A lone phenylalanine stood out at this site, the only aromatic residue on a surface made of strands, a loop and a helix. It belonged to our target, a peptidase C39 domain-containing protein from an unclassified Symploca, of which this may be just one domain.

The target sequence: MSQDFHDGRQGVRLPYRNQIPSRRIVCQELQMSCGAACVRQLLSDEGIEVAESVIRAEAEFSSEWGTEVGNLAKALTQLHPNTLYRGGGVVPGAFESLNRTGSWIARVKPITGPHFIIVDGVKDELVQIRDPWGPLAPGIGQGWVAKLALSDFFDYWRLGINQAVFRTK

Our starting point, a 71-residue minibinder: MSKIEEISKEEALEIVKAQGDELPDFSDPDYEAEADDDNSIIYPIESGDNEFLAQVDEDGEILEIFFILDQ

The predicted pose of the binder on its target:
Amino acid sequence: MSQDFHDGRQGVRLPYRNQIPSRRIVCQELQMSCGAACVRQLLSDEGIEVAESVIRAEAEFSSEWGTEVGNLAKALTQLHPNTLYRGGGVVPGAFESLNRTGSWIARVKPITGPHFIIVDGVKDELVQIRDPWGPLAPGIGQGWVAKLALSDFFDYWRLGINQAVFRTK
Amino acid sequence: MSKIEEISKEEALEIVKAQGDELPDFSDPDYEAEADDDNSIIYPIESGDNEFLAQVDEDGEILEIFFILDQ
């Protein structure tokens, strides 16, 4: 199956299955703000509501390059009381251990460039994803709940240099 | 509720020794090492039913180790 297939929907070009708009992730507000949007959603999962603009400032967002995993981890650590997060490269064999830390942020690299998505674990051999790239445009509506085959996730995660942001306390 | 906590290398060593294991030697060339100016890489450690994530520098030294708590 071609990995460059896209069905004409706006947004990230990943071979998602069961891709559905969802309020479980708010659409990123800016073209390059996917990392900050993932941070926002992880905080919201914990009942902490923070504007994306605050998160972008904490994560040293650049409109040209977005955010880096270390800075996303620092933003989460700063904004989530009594926690610690780490951002960095992991060996692929850490995948199952990462899933046990809770929901985490993966850096993937579809053909459209580096992107951040939330991994919510694995069910029925499908990686459970929340993607802040909305169906219409940045700043409009909801992001996606979706699934990736394990092999597809690992391929795109490898292209994203196997970077993760995950909770360590 | 935390699912993970940082522990000392000595605490991790005691846990793995209780299983008859040792902490891995990450300077062993069998481990993947990525050349990076100031970065490290995260490895999993398993010992019996115990599970850890270890942040390891380019010299194979464990910088931090995190114990994954069962739910």

Every structure and outcome here came from a model's prediction, and none was measured in a lab.

At the start, binder strand 2 paired with the target's backbone at G89 and V91. Binder residues I42 and L53 lay against that phenylalanine, F166, while acidic side chains met the target's R86 and R100. All replacements were made in the binder, each time on the best design so far, which we'll call the baseline.

## Design 1

Q55A came out ahead in the prediction. Both glutamine and alanine, on strand 3, only grazed the target's R86. Elsewhere, binder S40 gained a hydrogen bond to R86 and I4 reached target T101, while P44 lost touch with target V91. Perhaps the smaller side chain let the interface settle. This became the baseline.

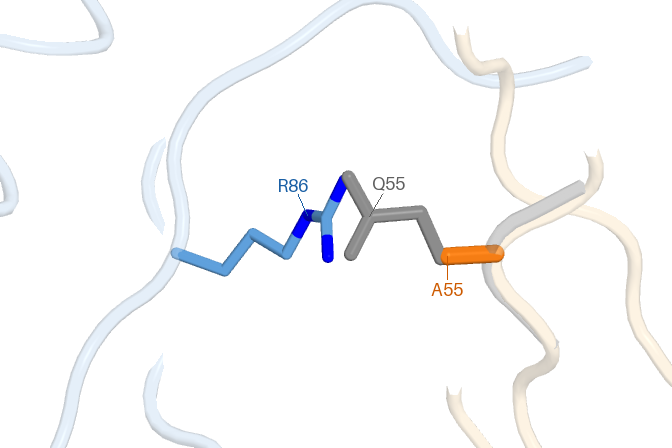
Q55A beside target R86, with the old side chain gray, the new one orange and the target's residues blue. Dashes in these pictures mark polar contacts in a single prediction; some don't hold up in repeat predictions, and the text doesn't count them.

## Design 2

E34H left computed binding about the same. Neither residue at this loop position held on to the target, so removing the charge presumably mattered little. The baseline stayed.

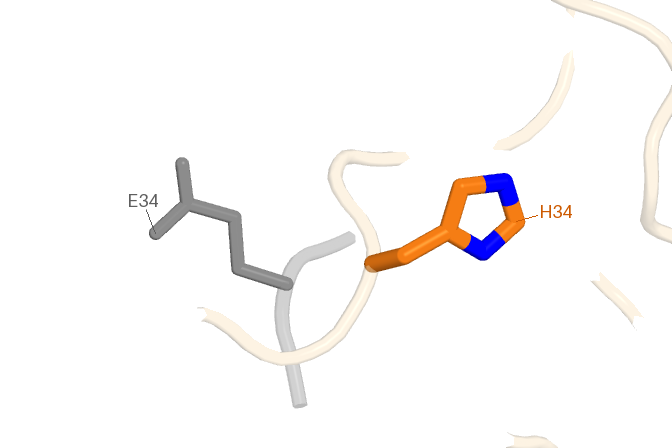
E34H, with no target residue close enough to draw.

## Design 3

D36R was expected to hurt badly, and was dropped. The loop aspartate had brushed target G89 and Q163, whereas arginine found no lasting partner. Binder S2 and E51 lost hydrogen bonds to target R100 and S97, and I4 left target T101. Positive charge may suit this arginine-bearing surface poorly, though that hardly explains such distant losses.

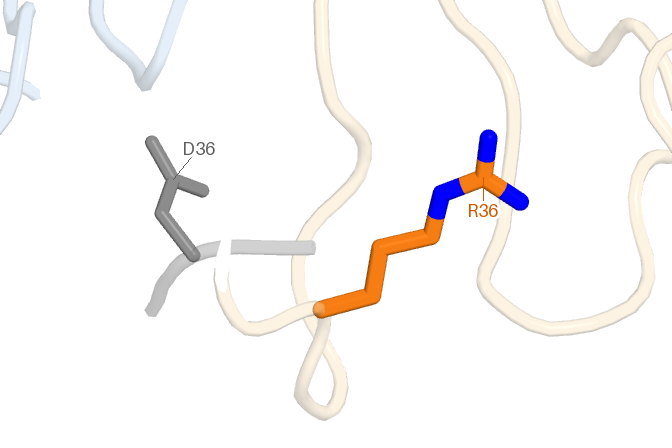
D36R, with the old binder laid onto the new pose and no target residue near enough to show.

## Design 4

With I4V, A33M, P44F and A55L together, computed binding fell sharply. The model could no longer place the binder reliably. Proline 44 had sat against G93 and A94 of the target helix, where phenylalanine might be too bulky, but any of the replacements could have contributed. We kept none.

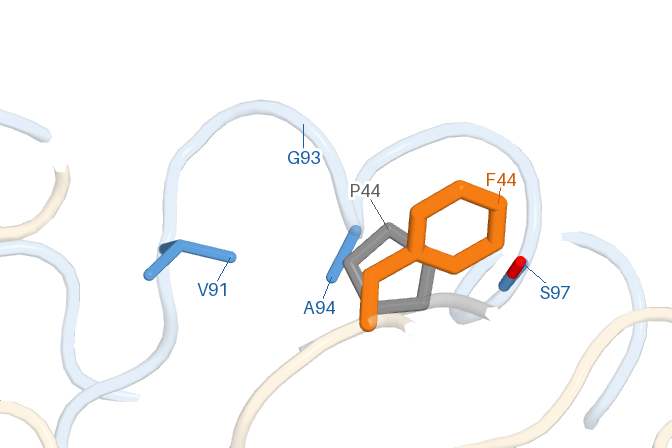
P44F near target V91, G93, A94 and S97.

## Design 5

A33G, P44V, E51N and A55Q made the binder far less likely to bind, by the model, and were discarded. No convincing arrangement emerged. Binder E51 had hydrogen-bonded to target S97 and formed a salt bridge with R100, which neutral asparagine cannot do. The set also removed the proline and restored glutamine 55, so the blame could not be divided.

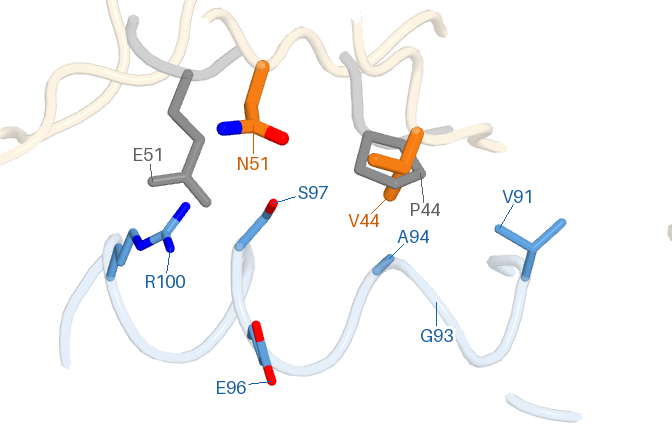
P44V and E51N near target G93, A94, S97 and R100.

## Design 6

I4R, D36S, D38S and E64Q came out far behind in the prediction, leaving the baseline in place. The docking became uncertain. Binder D38 and E64 had both formed salt bridges with target R86, and both were neutralized. Arginine also replaced the isoleucine resting on target T101 and T168. Together, these plausibly spoiled the charge match.

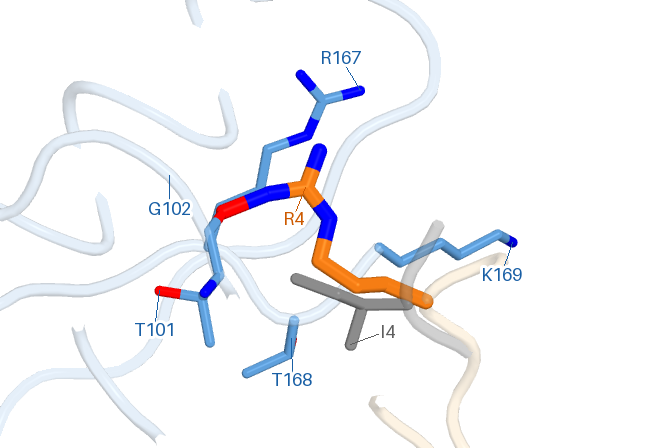
I4R near target T101, R167, T168 and K169.

## Design 7

E5D, D36L, Y43E and F66L were predicted to diminish binding greatly, and were set aside. No dependable complex appeared. Binder Y43 had covered target V91, and F66 had lain against target R86 and T168. Losing both rings may have stripped away useful packing, though neither loss was tested alone.

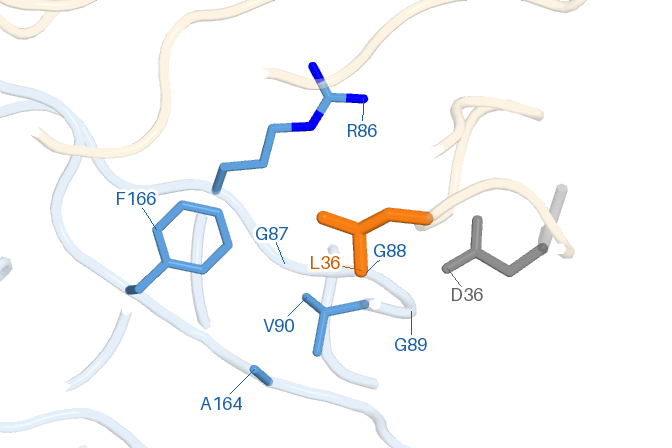
D36L, laid onto the earlier design's pose, near target R86, G89 and F166.

## Design 8

Computed binding dropped steeply with I4T, E5H, S40H and I42H, so we kept the baseline. The binder's position was unresolved. Its I42 had combined backbone pairing with nonpolar contact against target V90 and F166, a setting probably less welcoming to histidine. The serine that bonded to target R86 was also gone.

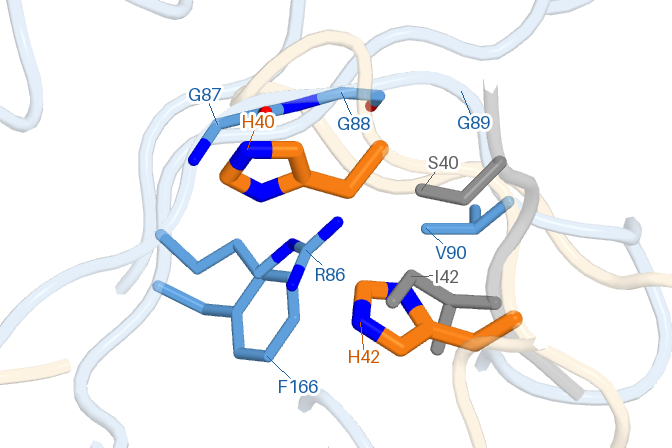
I42H and S40H, laid onto the earlier design's pose, near target R86, V90 and F166.

## Design 9

I42Y alone was expected to hurt a great deal. Tyrosine kept the backbone bonds and the contacts with target V90 and F166, and even reached R86 and G88. But the binder shifted, and its S2 and S40 lost their hydrogen bonds to target R100 and R86. The ring probably needed more room than this spot offered. Isoleucine stayed.

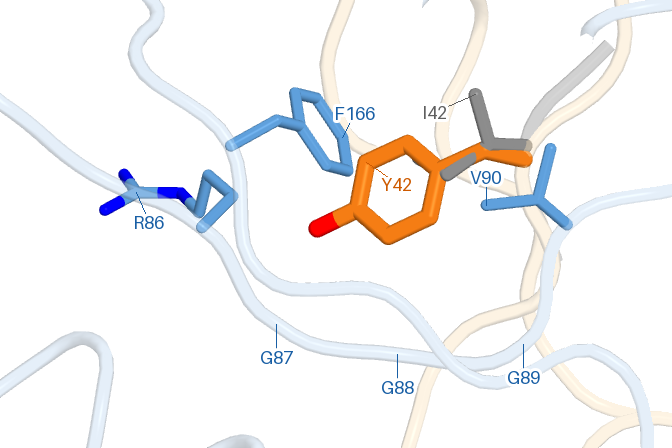
I42Y among target R86, G88, V90 and F166.

## Design 10

D37Y, S40T, E46H and F67Y fell far behind in the prediction and were not adopted. The model settled on no trustworthy pose. Only S40 had held a steady contact, its hydrogen bond to target R86. Threonine retains a hydroxyl, so the contacts offered no clear explanation.

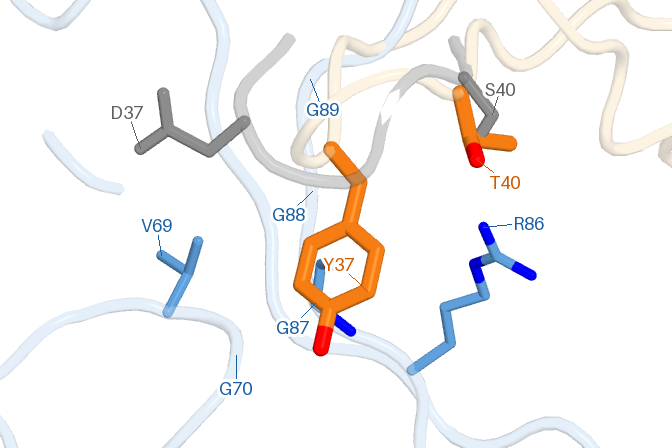
D37Y and S40T, laid onto the earlier design's pose, near target R86, G87, G88 and G89.

## Design 11

I4V, E34H, D37E and E46H were predicted to boost binding. On strand 1, valine preserved isoleucine's packing against target T101 and T168. Positions 34 and 37 stayed clear of the target, and H46 skimmed its S97. Binder I68 gained contact with target R100 and T101, although S2 lost its bond to R100. Snugger packing on the helix may have helped, but no single replacement earned the credit. All four entered the baseline.

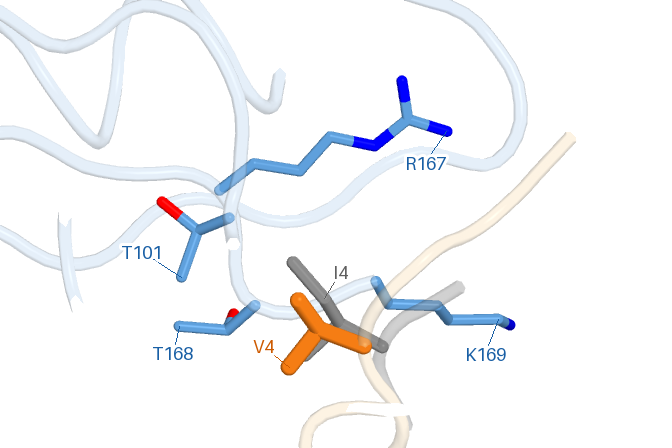
I4V near target T101, R167, T168 and K169.

## Design 12

With I41A, computed binding went down. This strand 2 isoleucine had rested on target V90 and V91, while alanine merely brushed G89. A methyl group was probably too short to cover those valines, so we retained isoleucine.

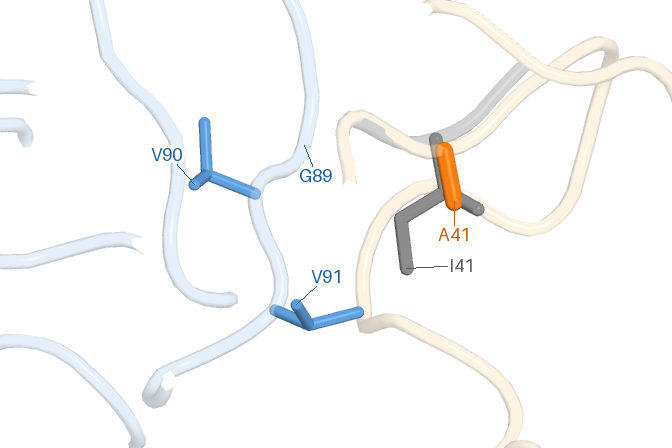
I41A beside target G89, V90 and V91.

## Design 13

D30E, D38E, F67Y and L69Q made the binder more likely to bind, by the model. None of these positions had steady target contact in the baseline, and afterward only Q69 came within grazing distance of target R100. Yet binder S2 regained its hydrogen bond to R100's backbone, and D70 formed a salt bridge with its side chain. Any benefit was apparently indirect. The whole set was carried forward.

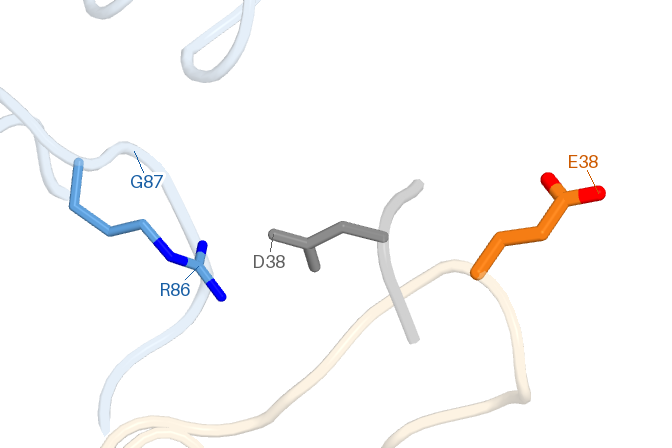
D38E near target R86 and G87.

## Design 14

I42W came out behind in the prediction and was dropped. Like tyrosine, tryptophan preserved the backbone pairing and spread onto target R86 and G88. Binder S40 and F66 then lost hold of R86, and I68 left target T101. Again, a large ring seemed to gain contacts at its neighbours' expense.

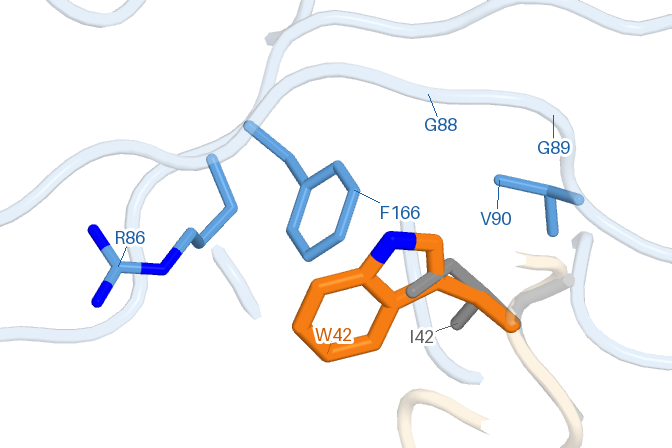
I42W among target R86, G88, V90 and F166.

## Design 15

E5Q, E32V, E64D and F66L were expected to hurt severely, so the baseline stood. On strand 4, the shorter aspartate kept the salt bridge to target R86 but lost glutamate's packing against it. Leucine also left R86, touching target F166 and T168, while binder L53 lost F166. Thinner coverage of the arginine was one possible cause.

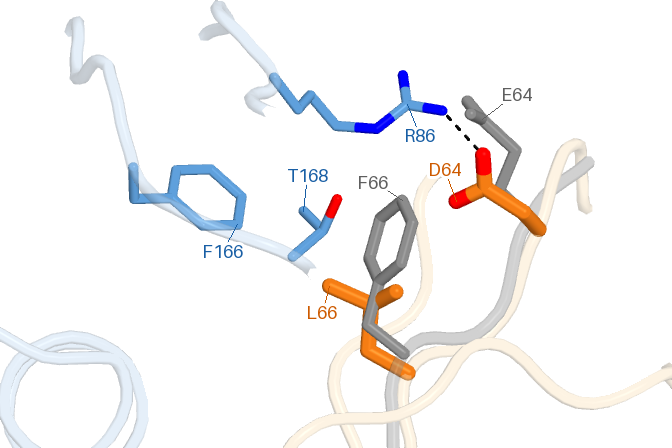
F66L and E64D near target R86, F166 and T168.

## Design 16

S2T, S40R, A55N and I68Y sent computed binding far down and were rejected. No credible placement remained. Arginine put a positive charge where serine had bonded to target R86, and tyrosine added bulk where isoleucine had fitted against target S97, R100 and T101. Either could have interfered.

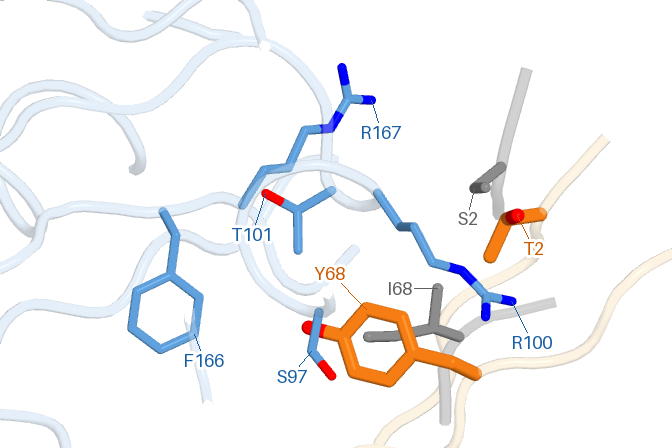
I68Y and S2T near target S97, R100 and T101.

## Design 17

L53Q alone left the binder much less likely to bind, by the model. Leucine on strand 3 had nestled against target S97 and F166, and with glutamine the model found no assured fit. A polar amide probably suited this hydrophobic spot poorly. Leucine stayed.

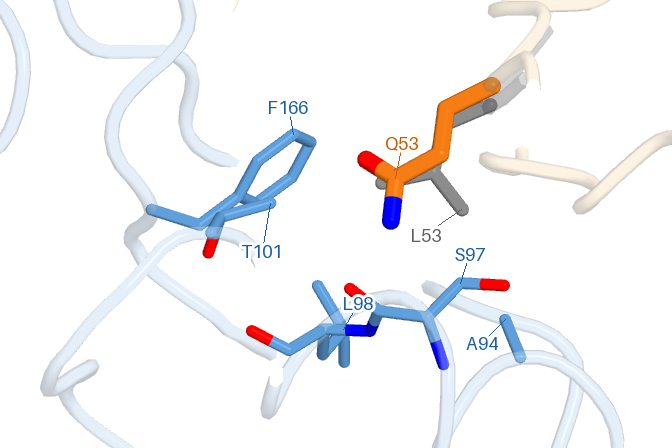
L53Q, laid onto the earlier design's pose, near target S97, L98 and F166.

## Design 18

S40V, I41Y, F52Y and E64D were predicted to diminish binding sharply, and were not kept. Valine made a backbone bond to target G89 in place of serine's bond to R86, and D64 scarcely reached R86. Neither new tyrosine gripped the target. The binder moved, its V4 leaving target T101 and T168. A weakened hold on R86 may have contributed.

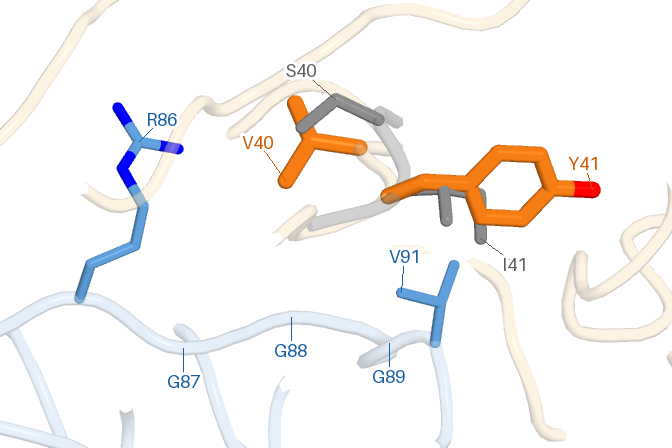
S40V and I41Y near target R86, G89 and V91.

## Design 19

I42L, P44Q, L53D and D70Y ended far behind in the prediction and were discarded. The complex lost any well-defined arrangement. Aspartate put a charge where leucine had met target F166, consistent with the trouble glutamine caused there. But tyrosine also removed a salt bridge to target R100, and both strand 2 replacements altered packing residues.

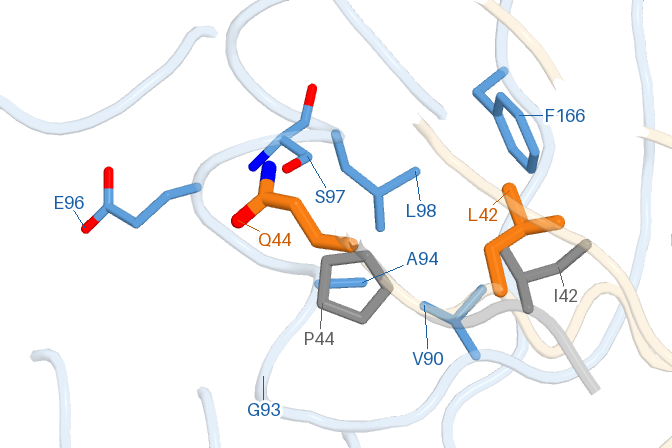
I42L and P44Q, laid onto the earlier design's pose, near target V90, G93, A94 and F166.

## What the target wanted

Design 13 was the overall best, far ahead of the start in predicted binding, with a confidently modelled interface. It carried I4V, D30E, E34H, D37E, D38E, E46H, Q55A, F67Y and L69Q.

The final sequence: MSKVEEISKEEALEIVKAQGDELPDFSDPEYEAHADEENSIIYPIHSGDNEFLAAVDEDGEILEIFYIQDQ

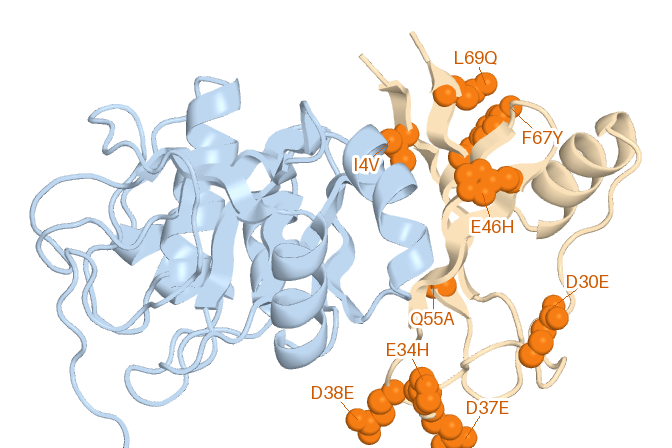
The final complex, with the target pale blue, the binder pale orange and side chains that differ from the start as orange spheres.

The predictions favored a binder strand paired with target G89 and V91, and aliphatic side chains around it: I42 and L53 against target F166, and I41 near the target's valines. Single replacements argued against large rings at 42, a polar side chain at 53, alanine at 41 and arginine at 36. At 55, alanine beat glutamine.

The remaining preferences were less certain, resting on modelled contacts and grouped replacements. Target R86 was best served by binder S40's hydroxyl, E64's long acidic side chain and F66's ring. Target R100 took the acids E51 and D70, plus a hydrogen bond from S2 to its backbone. Binder P44, I68 and V4 supplied compact packing along the target helix, while Y43 covered target V91. Overall, the model favored a closely fitted nonpolar centre flanked by acids, avoiding extra bulk in the middle and positive charge near the target's arginines.